User: The target is Jeotgalibacillus thioredoxin: MVQITANQFYDQMKLMDQPVVLKFSADWCSGCRQIAPVAEAVSEEYSDSVKFYEVNVDQEPELAEQFGVMSLPTFIAFKDGEETGREVAPSASEDTLKAFIKNFTK

The starting antibody Fv is: VH: EVQLVQSGPELKKPGASVKVSCKASGYTFTKHFINWVRQAPGQGLEWMGWITVSRDKPTYADDFKGRFVFSLDTSVSTAYLQISSLKAEDTAVYYCERGMKLENWGQGTLVTVSS VL: DIQVTQSPSSLSASVGDRVTITCITSTDMDAGGNWYQQKPGKVPKLLISGASRLRPGVPSRFSGSGSGTDFTLTISSLQPEDVATYYCLQAHNGLSTFGQGTKVEIK

Folding the sequences together gives this model.
């Protein structure tokens, strides 16, 4: 999953033609490590229709602040420059992440 | 519905200052950023820069570093553009717009700088 | 800041003509480009996002294409209500740049 900076995210939102999902994470986050393989598999399955990026909150604290990310991992979906939904600390389940994508990127 | 309502037109002398307001409603103000765009009479659109709550400092395009200052008052969901030491070439319509997927424009504020 | 060169600066065409407007950027663009229409006395309106995505409610005679440094807006059959100035917008490294605009007129 590609890491993104705040400036790259803003470029993507301004010009983006596909829905975007941000995964907010940190190196010290054990829940983030547990969900990473599942998130990667799901992101690859939907890569033709949804762009997935990872935000390291220690490297990009301004994005976490802007979107009020208080717990990790947090997934936020965007469509047409608008937040459409989020999942805070979801279970490490493909079904949970697929449901999130289906609900908030279509 | 998202709305950006700007302050009314300004007539100023060279050397004065002006502060244009842009009041936002219909969305969570602190989750987005505000762009400022200038259009001189008969001329094209110029992106001036942007500001968001999550940044300590606004971002300015190169031509707008100096006399142009962006600020926010989150308690009233309002963005501001201040221009100091006004020059005749600052005569323009100034637009605010909501930054993410730019479909929400304020109505524009005409600033006229004339002797 | 990136440079965006839009051509032509103006054009005059008849109703029904095919119109093409081009934007060239100084660096490769990953996210595509946006096209705006501004009618006299009005605020700009987004027509095309992501180089080719037609916005809801925009007539299908408008289309966008391009990638990298070259981006094109096409009006397949010019109509009287298309009299406007058209702008491309590009974004890079948190900065945005409009092309200088293309004024479209009917003969």
């Amino acid at each position: 999953m590609v890491q993104i900076t705040a400036n790259q995210f803003y470029d993507q939102m301004k010009l983006m033609d596909q829905p975007v999902v941000l995964k907010f994470s940190a190196d010290w986050c054990s829940g983030c490590r547990q969900i990473a393989p599942v998130a990667e598999a799901v992101s690859e399955e939907y890569s033709d229709s949804v762009k997935f990026y990872e935000v390291n909150v220690d490297q990009e604290p301004e994005l976490a602040e802007q979107f009020g990310v208080m717990s990790l991992p947090t997934f936020i979906a965007f469509k047409d420059g608008e937040e459409t939904g989020r999942e805070v600390a979801p279970s490490a389940s493909e079904d949970t992440l697929k449901a999130f994508i289906k609900n908030f990127t279509k | 519905e998202v709305q950006l309502v700007q302050s009314g037109p300004e007539l100023k002398k060279p050397g004065a200052s002006v502060k244009v307001s842009c009041k936002a409603s219909g969305y969570t103000f602190t989750k987005h950023f505000i762009n400022w765009v200038r259009q001189a009479p008969g001329q094209g659109l110029e992106w001036m820069g942007w500001i968001t709550v999550s940044r300590d400092k606004p971002t300015y395009a190169d031509d707008f570093k100096g006399r142009f200052v962006f600020s926010l008052d989150t308690s009233v969901s309002t963005a501001y553009l201040q221009i100091s030491s006004l020059k005749a070439e600052d005569t323009a319509v100034y637009y605010c717009e909501r930054g993410m997927k730019l479909e929400n424009w304020g109505q524009g504020t005409l600033v006229t700088v004339s002797s | 800041d990136i440079q965006v060169t839009q051509s032509p600066s103006s054009l005059s065409a008849s109703v029904g003509d095919r119109v093409t407007i081009t934007c060239i950027t100084s660096t490769d663009m990953d996210a595509g480009g946006n096209w705006y229409q501004q009618k006299p006395g009005k605020v700009p309106k987004l027509l095309i996002s992501g180089a080719s995505r037609l916005r809801p409610g925009v007539p299908s005679r408008f289309s966008g294409s391009g990638s990298g440094t070259d981006f094109t807006l096409t009006i397949s059959s010019l109509q009287p209500e298309d009299v406007a100035t058209y702008y491309c917008l590009q974004a890079h490294n948190g900065l945005s740049t409009f092309g200088q605009g293309t004024k479209v007129e009917i003969k």

How does it sit?

Reply: These structures and outcomes are computed, so experiments might disagree. Numbering is sequential along each chain, and residues without a chain label are the target's.

The light chain covers helical Asp11, Lys14 and Leu15, with light-chain Ser96 hydrogen-bonding to Lys14. Heavy-chain Phe33 and Trp50 rest against Tyr10, and heavy-chain Met100 reaches a hydrophobic patch around Met13. Antibody arginines pair with Glu62, Asp80 and Glu82.

User: How would light-chain A31G and G50E change the interaction?

Reply: They are predicted to weaken it greatly. Originally the alanine touches Leu15 and the glycine's backbone hydrogen-bonds to it. The mutant cannot be placed reliably, so crowding by glutamate is only a guess.

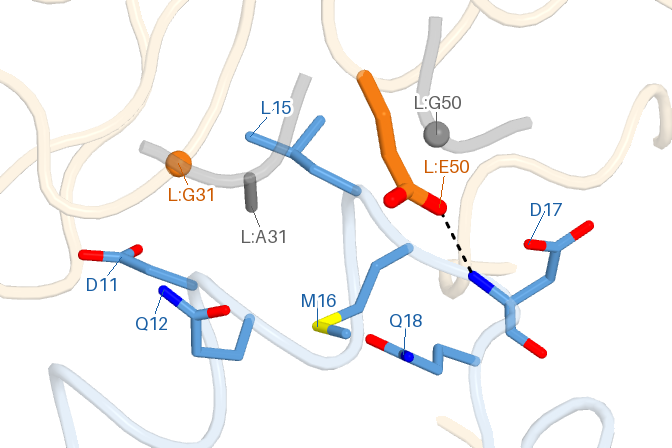
Light-chain A31G and G50E near Leu15 and Asp17, with old side chains gray, new ones orange and target residues blue. Only one of the repeated predictions is pictured each time, with dashes for its possible hydrogen bonds; only those that persist from model to model count as bonds in the text.

User: Is binding better after heavy-chain L102A and light-chain S96L?

Reply: No, it is predicted to be far worse. The new alanine only grazes the target. Light-chain Leu96 meets Lys14 without serine's hydrogen bond, possibly leaving that charge short of a partner, though neither edit is isolated.

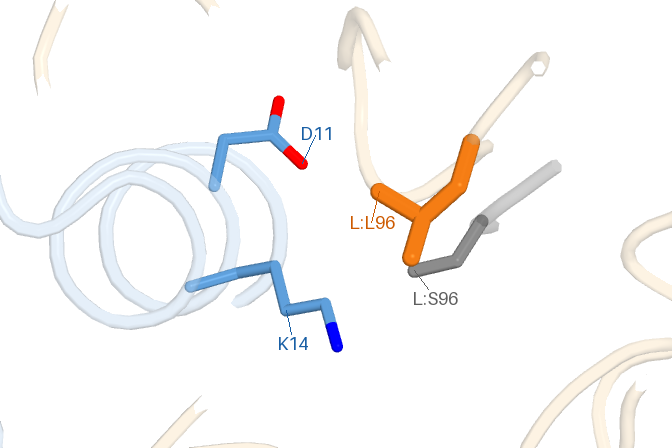
Light-chain S96L near Asp11 and Lys14.

User: Would heavy-chain T52V and light-chain A31I help or hurt?

Reply: Neither, really, in the predictions. Valine, like threonine, skims Tyr10 and Gln66. Isoleucine extends alanine's Leu15 contact to Asp11, Gln12 and Asp17, while heavy-chain Lys31 loses its Glu83 salt bridge.

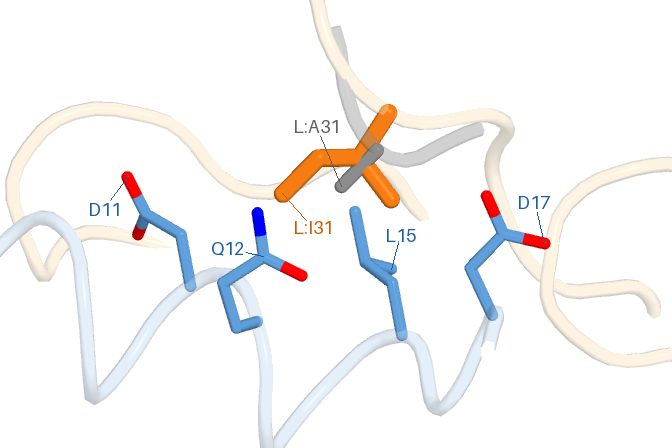
Light-chain A31I among Asp11, Gln12, Leu15 and Asp17.

User: Where does the light-chain S49G, R53H mutant land against the incumbent, the best design so far?

Reply: About on par, as modelled. Glycine, like serine, makes little contact. Histidine keeps arginine's Asp17 contact without its Asp80 salt bridge, suggesting that bridge is dispensable here.

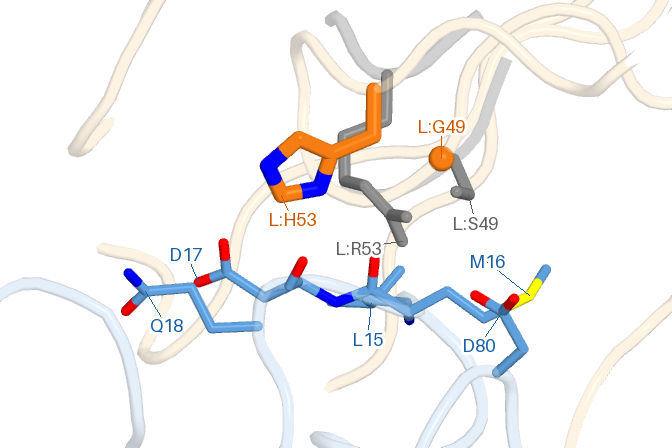
Light-chain S49G and R53H near Leu15, Asp17 and Asp80.

User: How would light-chain Q90W and N93Y change things?

Reply: Predicted binding weakens sharply. The glutamine hardly reaches Leu15, while the asparagine's backbone bonds to Asp11. Two bulky aromatics might distort this loop, but no dependable pose shows it.

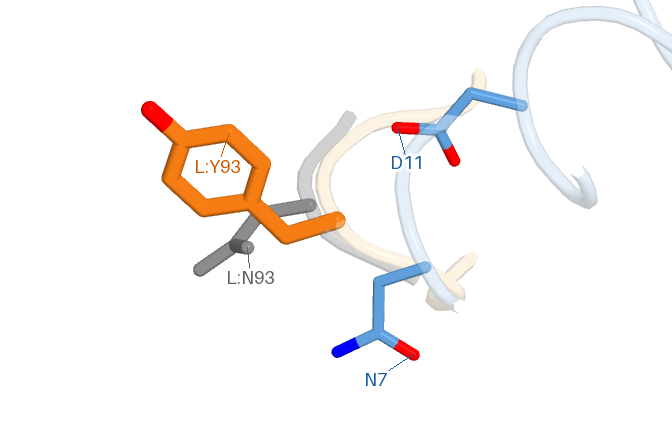
Light-chain N93Y near Asn7 and Asp11.

User: Is binding better after light-chain S96Q alone?

Reply: No, it is computed to be far worse. Serine's hydroxyl bonds to Lys14, and glutamine, though polar, may be too long to substitute. Its own contacts are uncertain.

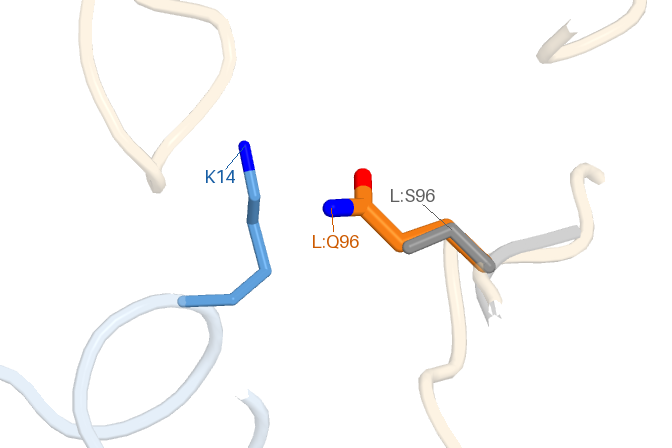
Light-chain S96Q beside Lys14.

User: Would light-chain L95I help or hurt?

Reply: Neither, the predictions suggest. Both side chains merely brush Asp11, and contacts gained elsewhere with Met16 and Glu82 bring no evident benefit.

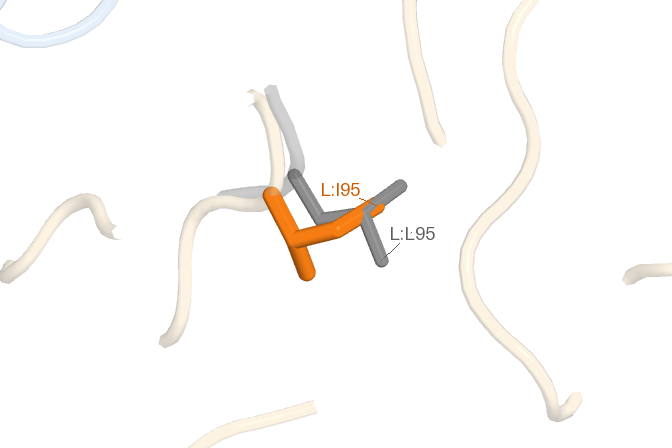
Light-chain L95I, with no target residue close enough to draw.

User: Where does heavy-chain M100L with light-chain S49L land?

Reply: Above the incumbent in the predictions, so both edits carry forward. Heavy-chain Leu100 keeps Met13 and adds Lys14, giving up Phe9, Phe67, Phe78 and Gly81. Light-chain Leu49, a framework residue, lies against Leu15, Met16 and Asp17, where serine scarcely reached. That nonpolar coverage plausibly helps, but the credit cannot be divided.

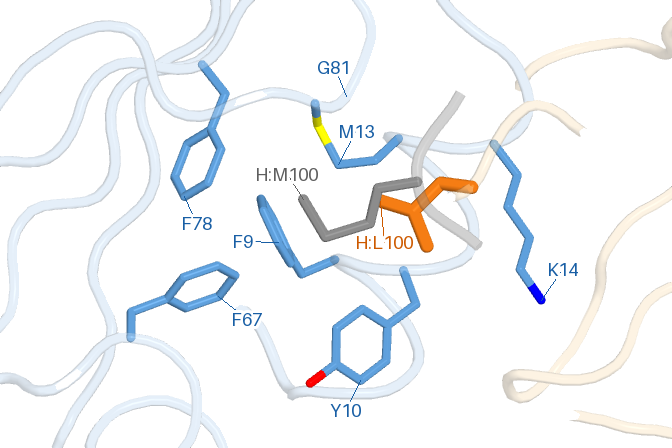
Heavy-chain M100L near Met13, Lys14 and Phe67.

User: How would heavy-chain L100F and K101I change the interaction?

Reply: They are expected to strengthen it, and both join the incumbent. Phenylalanine adds Tyr10 and Gly81 to leucine's contacts. Isoleucine stays against Asp80 but loses lysine's bonds to the Met13 and Met16 backbones. Light-chain Arg53 switches its salt bridge from Asp17 to Asp80. The ring may fill the patch better, although either edit could be responsible.

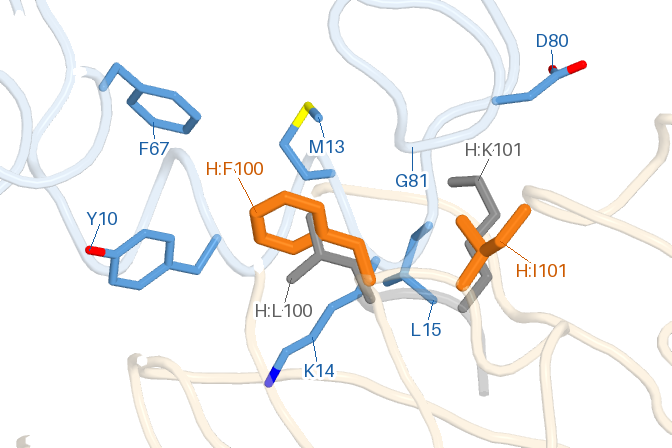
Heavy-chain L100F and K101I near Tyr10, Met13, Lys14 and Asp80.

User: Is binding better after light-chain N93Y and S96G?

Reply: No, far worse by prediction. Tyrosine keeps the backbone bond to Asp11 but not Asn7. Glycine drops the hydrogen bond to Lys14, which also loses heavy-chain Phe100 and light-chain Gly94 as partners. The lysine's surroundings seem to loosen.

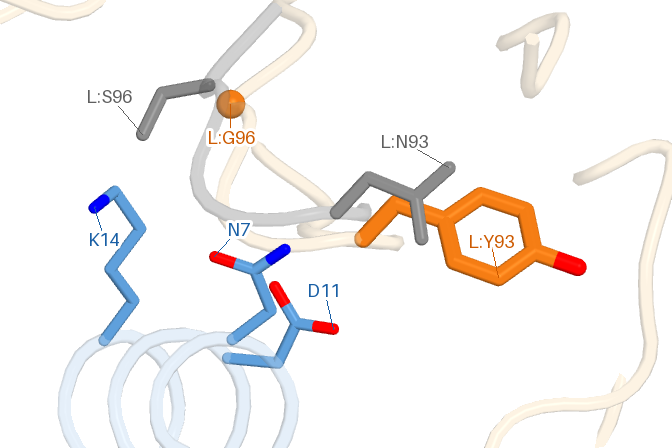
Light-chain N93Y and S96G near Asn7, Asp11 and Lys14.

User: Would light-chain A31D and L49S help or hurt?

Reply: Hurt badly, as modelled. Aspartate trades alanine's Leu15 contact for a Gln12 hydrogen bond, and serine gives up leucine's packing against Leu15 and Met16. The pose shifts and several Lys14 contacts vanish, perhaps because that nonpolar support is gone.

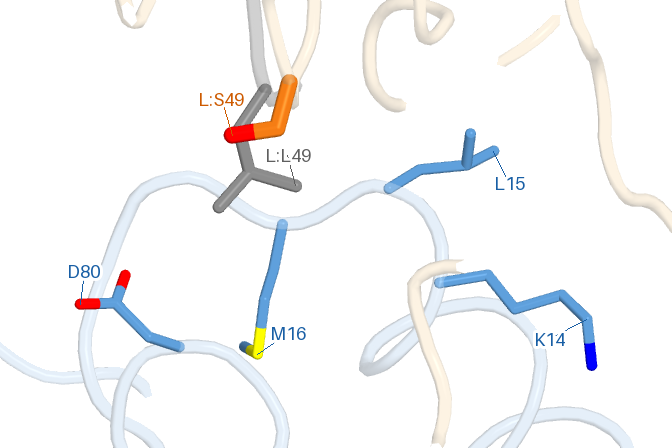
Light-chain L49S near Leu15 and Met16.

User: Where does heavy-chain F100M with light-chain H92Y land?

Reply: Far below the incumbent in predicted binding. Methionine keeps Met13 and gains Phe67 but loses Tyr10, Lys14 and Gly81. Tyrosine, like histidine, only grazes Asp11, so losing phenylalanine is the likelier, though unproven, cause.

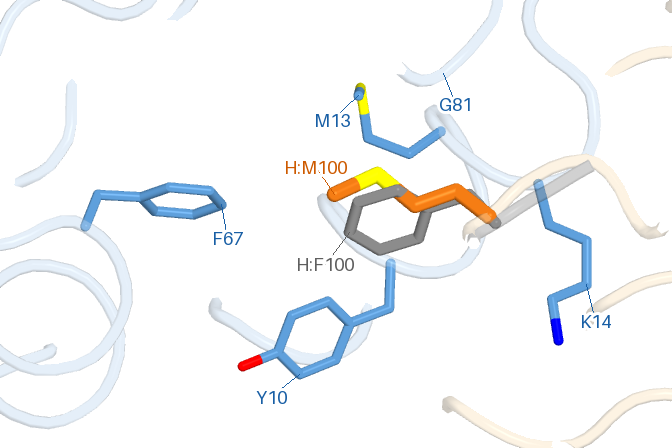
Heavy-chain F100M near Tyr10, Met13 and Phe67.

User: How would light-chain G94N change the interaction?

Reply: It is predicted to weaken it. Asparagine keeps the backbone bonds to Asp11 and Lys14 and adds contact with Asn7 and Tyr10. Those contacts don't explain the decline; the loop may prefer glycine's flexibility.

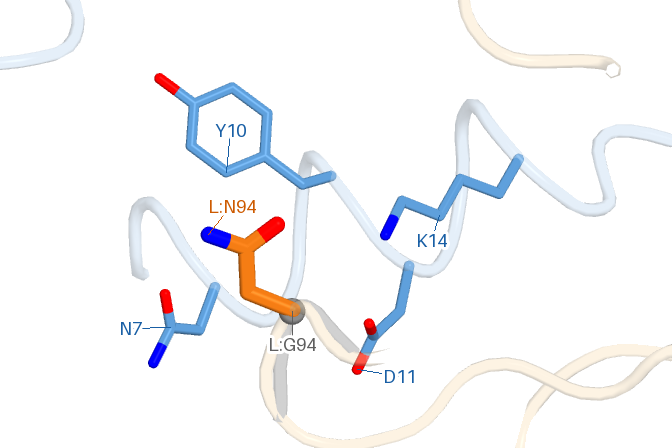
Light-chain G94N among Asn7, Tyr10, Asp11 and Lys14.

User: Is binding better after heavy-chain R98Y and light-chain S96N?

Reply: No, the computed result is far worse. Tyrosine forfeits arginine's Glu82 salt bridge. Asparagine touches Lys14 without serine's hydrogen bond, and light-chain Gly94 loses its bond there too. This mutant alone cannot separate the effects.

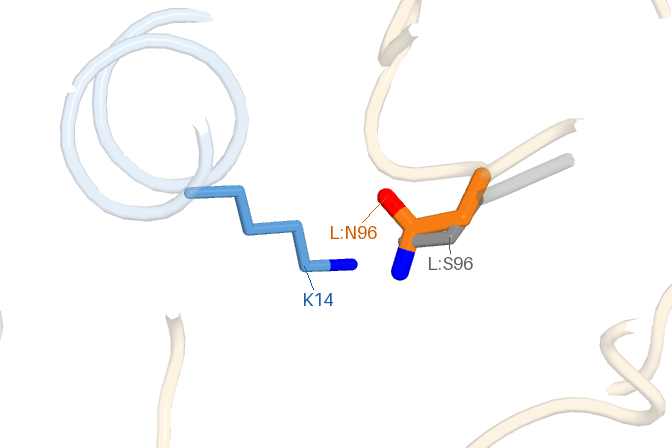
Light-chain S96N beside Lys14.

User: Would heavy-chain T52S help or hurt?

Reply: Help, by prediction, and it carries forward. Threonine hardly reaches Gln66, whereas serine hydrogen-bonds to it. Heavy-chain Arg55 gains bonds to Tyr10 and Gln66 while losing a Glu65 salt bridge. Shedding the methyl may let the hydroxyl turn toward Gln66, a bond the earlier valine cannot offer.

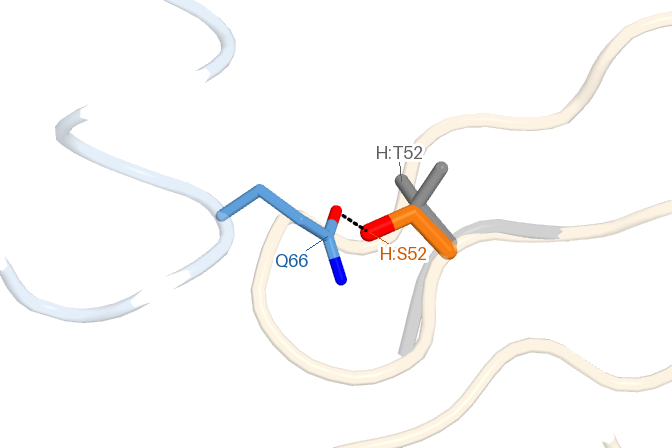
Heavy-chain T52S beside Gln66.

User: Where does heavy-chain R98Y land on its own?

Reply: About level with the incumbent, as computed. The Glu82 salt bridge goes and tyrosine finds no lasting contact. This points to light-chain S96N as the likely liability in the earlier pair.

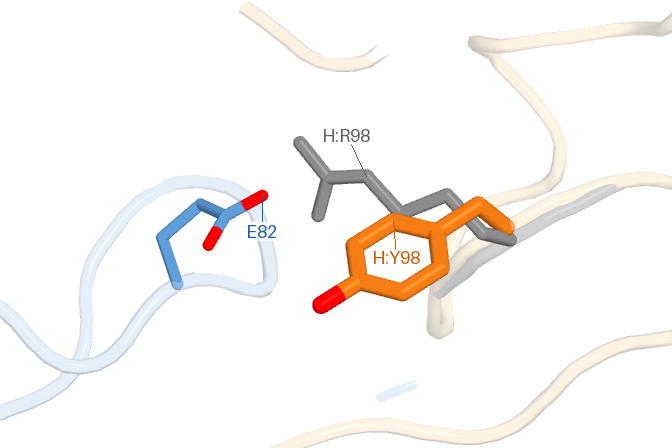
Heavy-chain R98Y near Glu82.

User: How would light-chain A31E and G33T change the interaction?

Reply: They likely wouldn't, according to the predictions. Glutamate retains the Leu15 contact and bonds to Gln12, a gain perhaps offset by repulsion from Asp11. Threonine, like glycine, just skims Leu15.

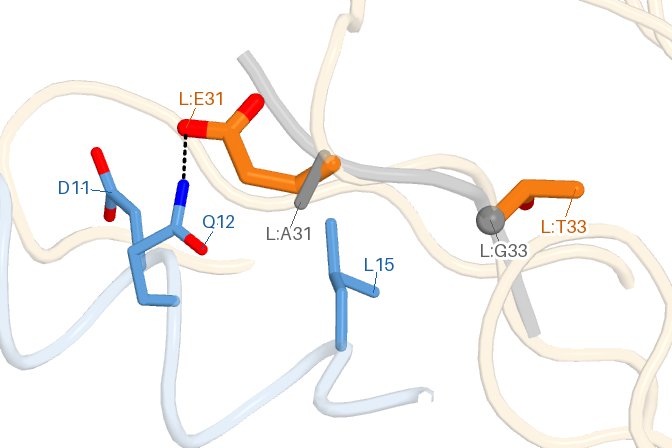
Light-chain A31E and G33T near Asp11, Gln12 and Leu15.

User: Is binding better after light-chain A31T and G50Y?

Reply: No, it is predicted to be far worse, with no trustworthy pose. In the incumbent, the alanine touches Leu15 and the glycine lies just beside Leu15, Met16 and Asp17. Since light-chain position 31 accepts isoleucine and glutamate in other mutants, crowding by tyrosine seems the likelier problem.

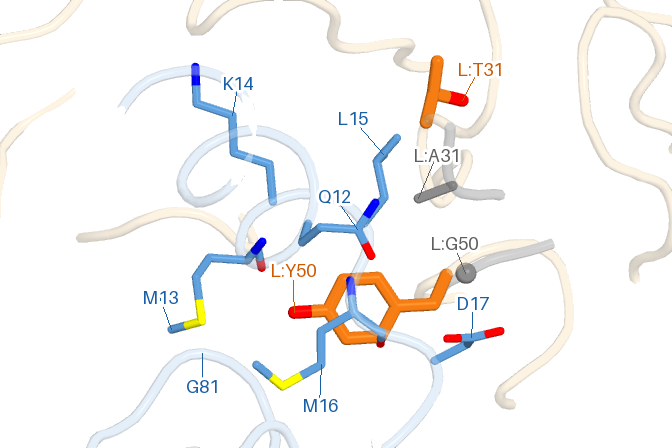
Light-chain A31T and G50Y laid onto the earlier pose, near Leu15, Met16 and Asp17.

User: Which design is best overall?

Reply: The one with heavy-chain T52S, M100F and K101I plus light-chain S49L. It is predicted to bind far better than the start, with a confidently modelled interface.

Its sequence is: VH: EVQLVQSGPELKKPGASVKVSCKASGYTFTKHFINWVRQAPGQGLEWMGWISVSRDKPTYADDFKGRFVFSLDTSVSTAYLQISSLKAEDTAVYYCERGFILENWGQGTLVTVSS VL: DIQVTQSPSSLSASVGDRVTITCITSTDMDAGGNWYQQKPGKVPKLLILGASRLRPGVPSRFSGSGSGTDFTLTISSLQPEDVATYYCLQAHNGLSTFGQGTKVEIK

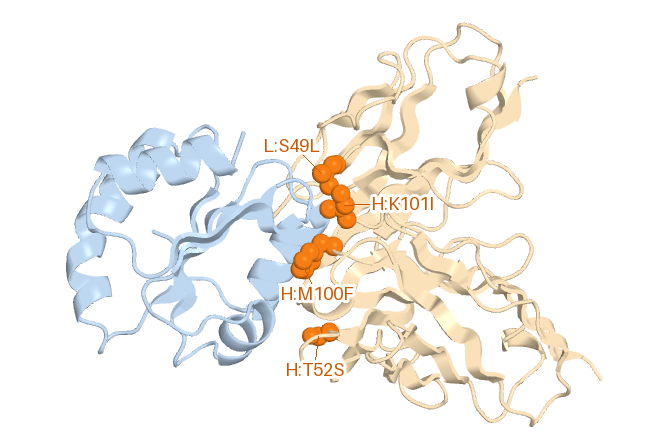
The final complex, with the target pale blue, the binder pale orange and changed side chains as orange spheres.

User: What does this target want from a binder?

Reply: The predictions favor a close fit around Lys14, with serine at light-chain 96 and glycine at light-chain 94, in a loop whose backbone bonds to Asn7 and Asp11. They favor nonpolar cover nearby: heavy-chain Phe100 on Tyr10 and Met13, heavy-chain Ile101 beside it, and light-chain Leu49 on Leu15 and Met16, though each arrives in a paired edit. At Gln66 they favor a small hydroxyl at heavy-chain 52, supported by heavy-chain Arg55.

The salt bridges from heavy-chain Arg98 and light-chain Arg53 look optional, and light-chain 31 seems tolerant while it still covers Leu15. The predictions argue against replacing light-chain Ser96 or Gly94 and, on paired evidence only, against enlarging light-chain Gly50 or putting tyrosine at light-chain 93.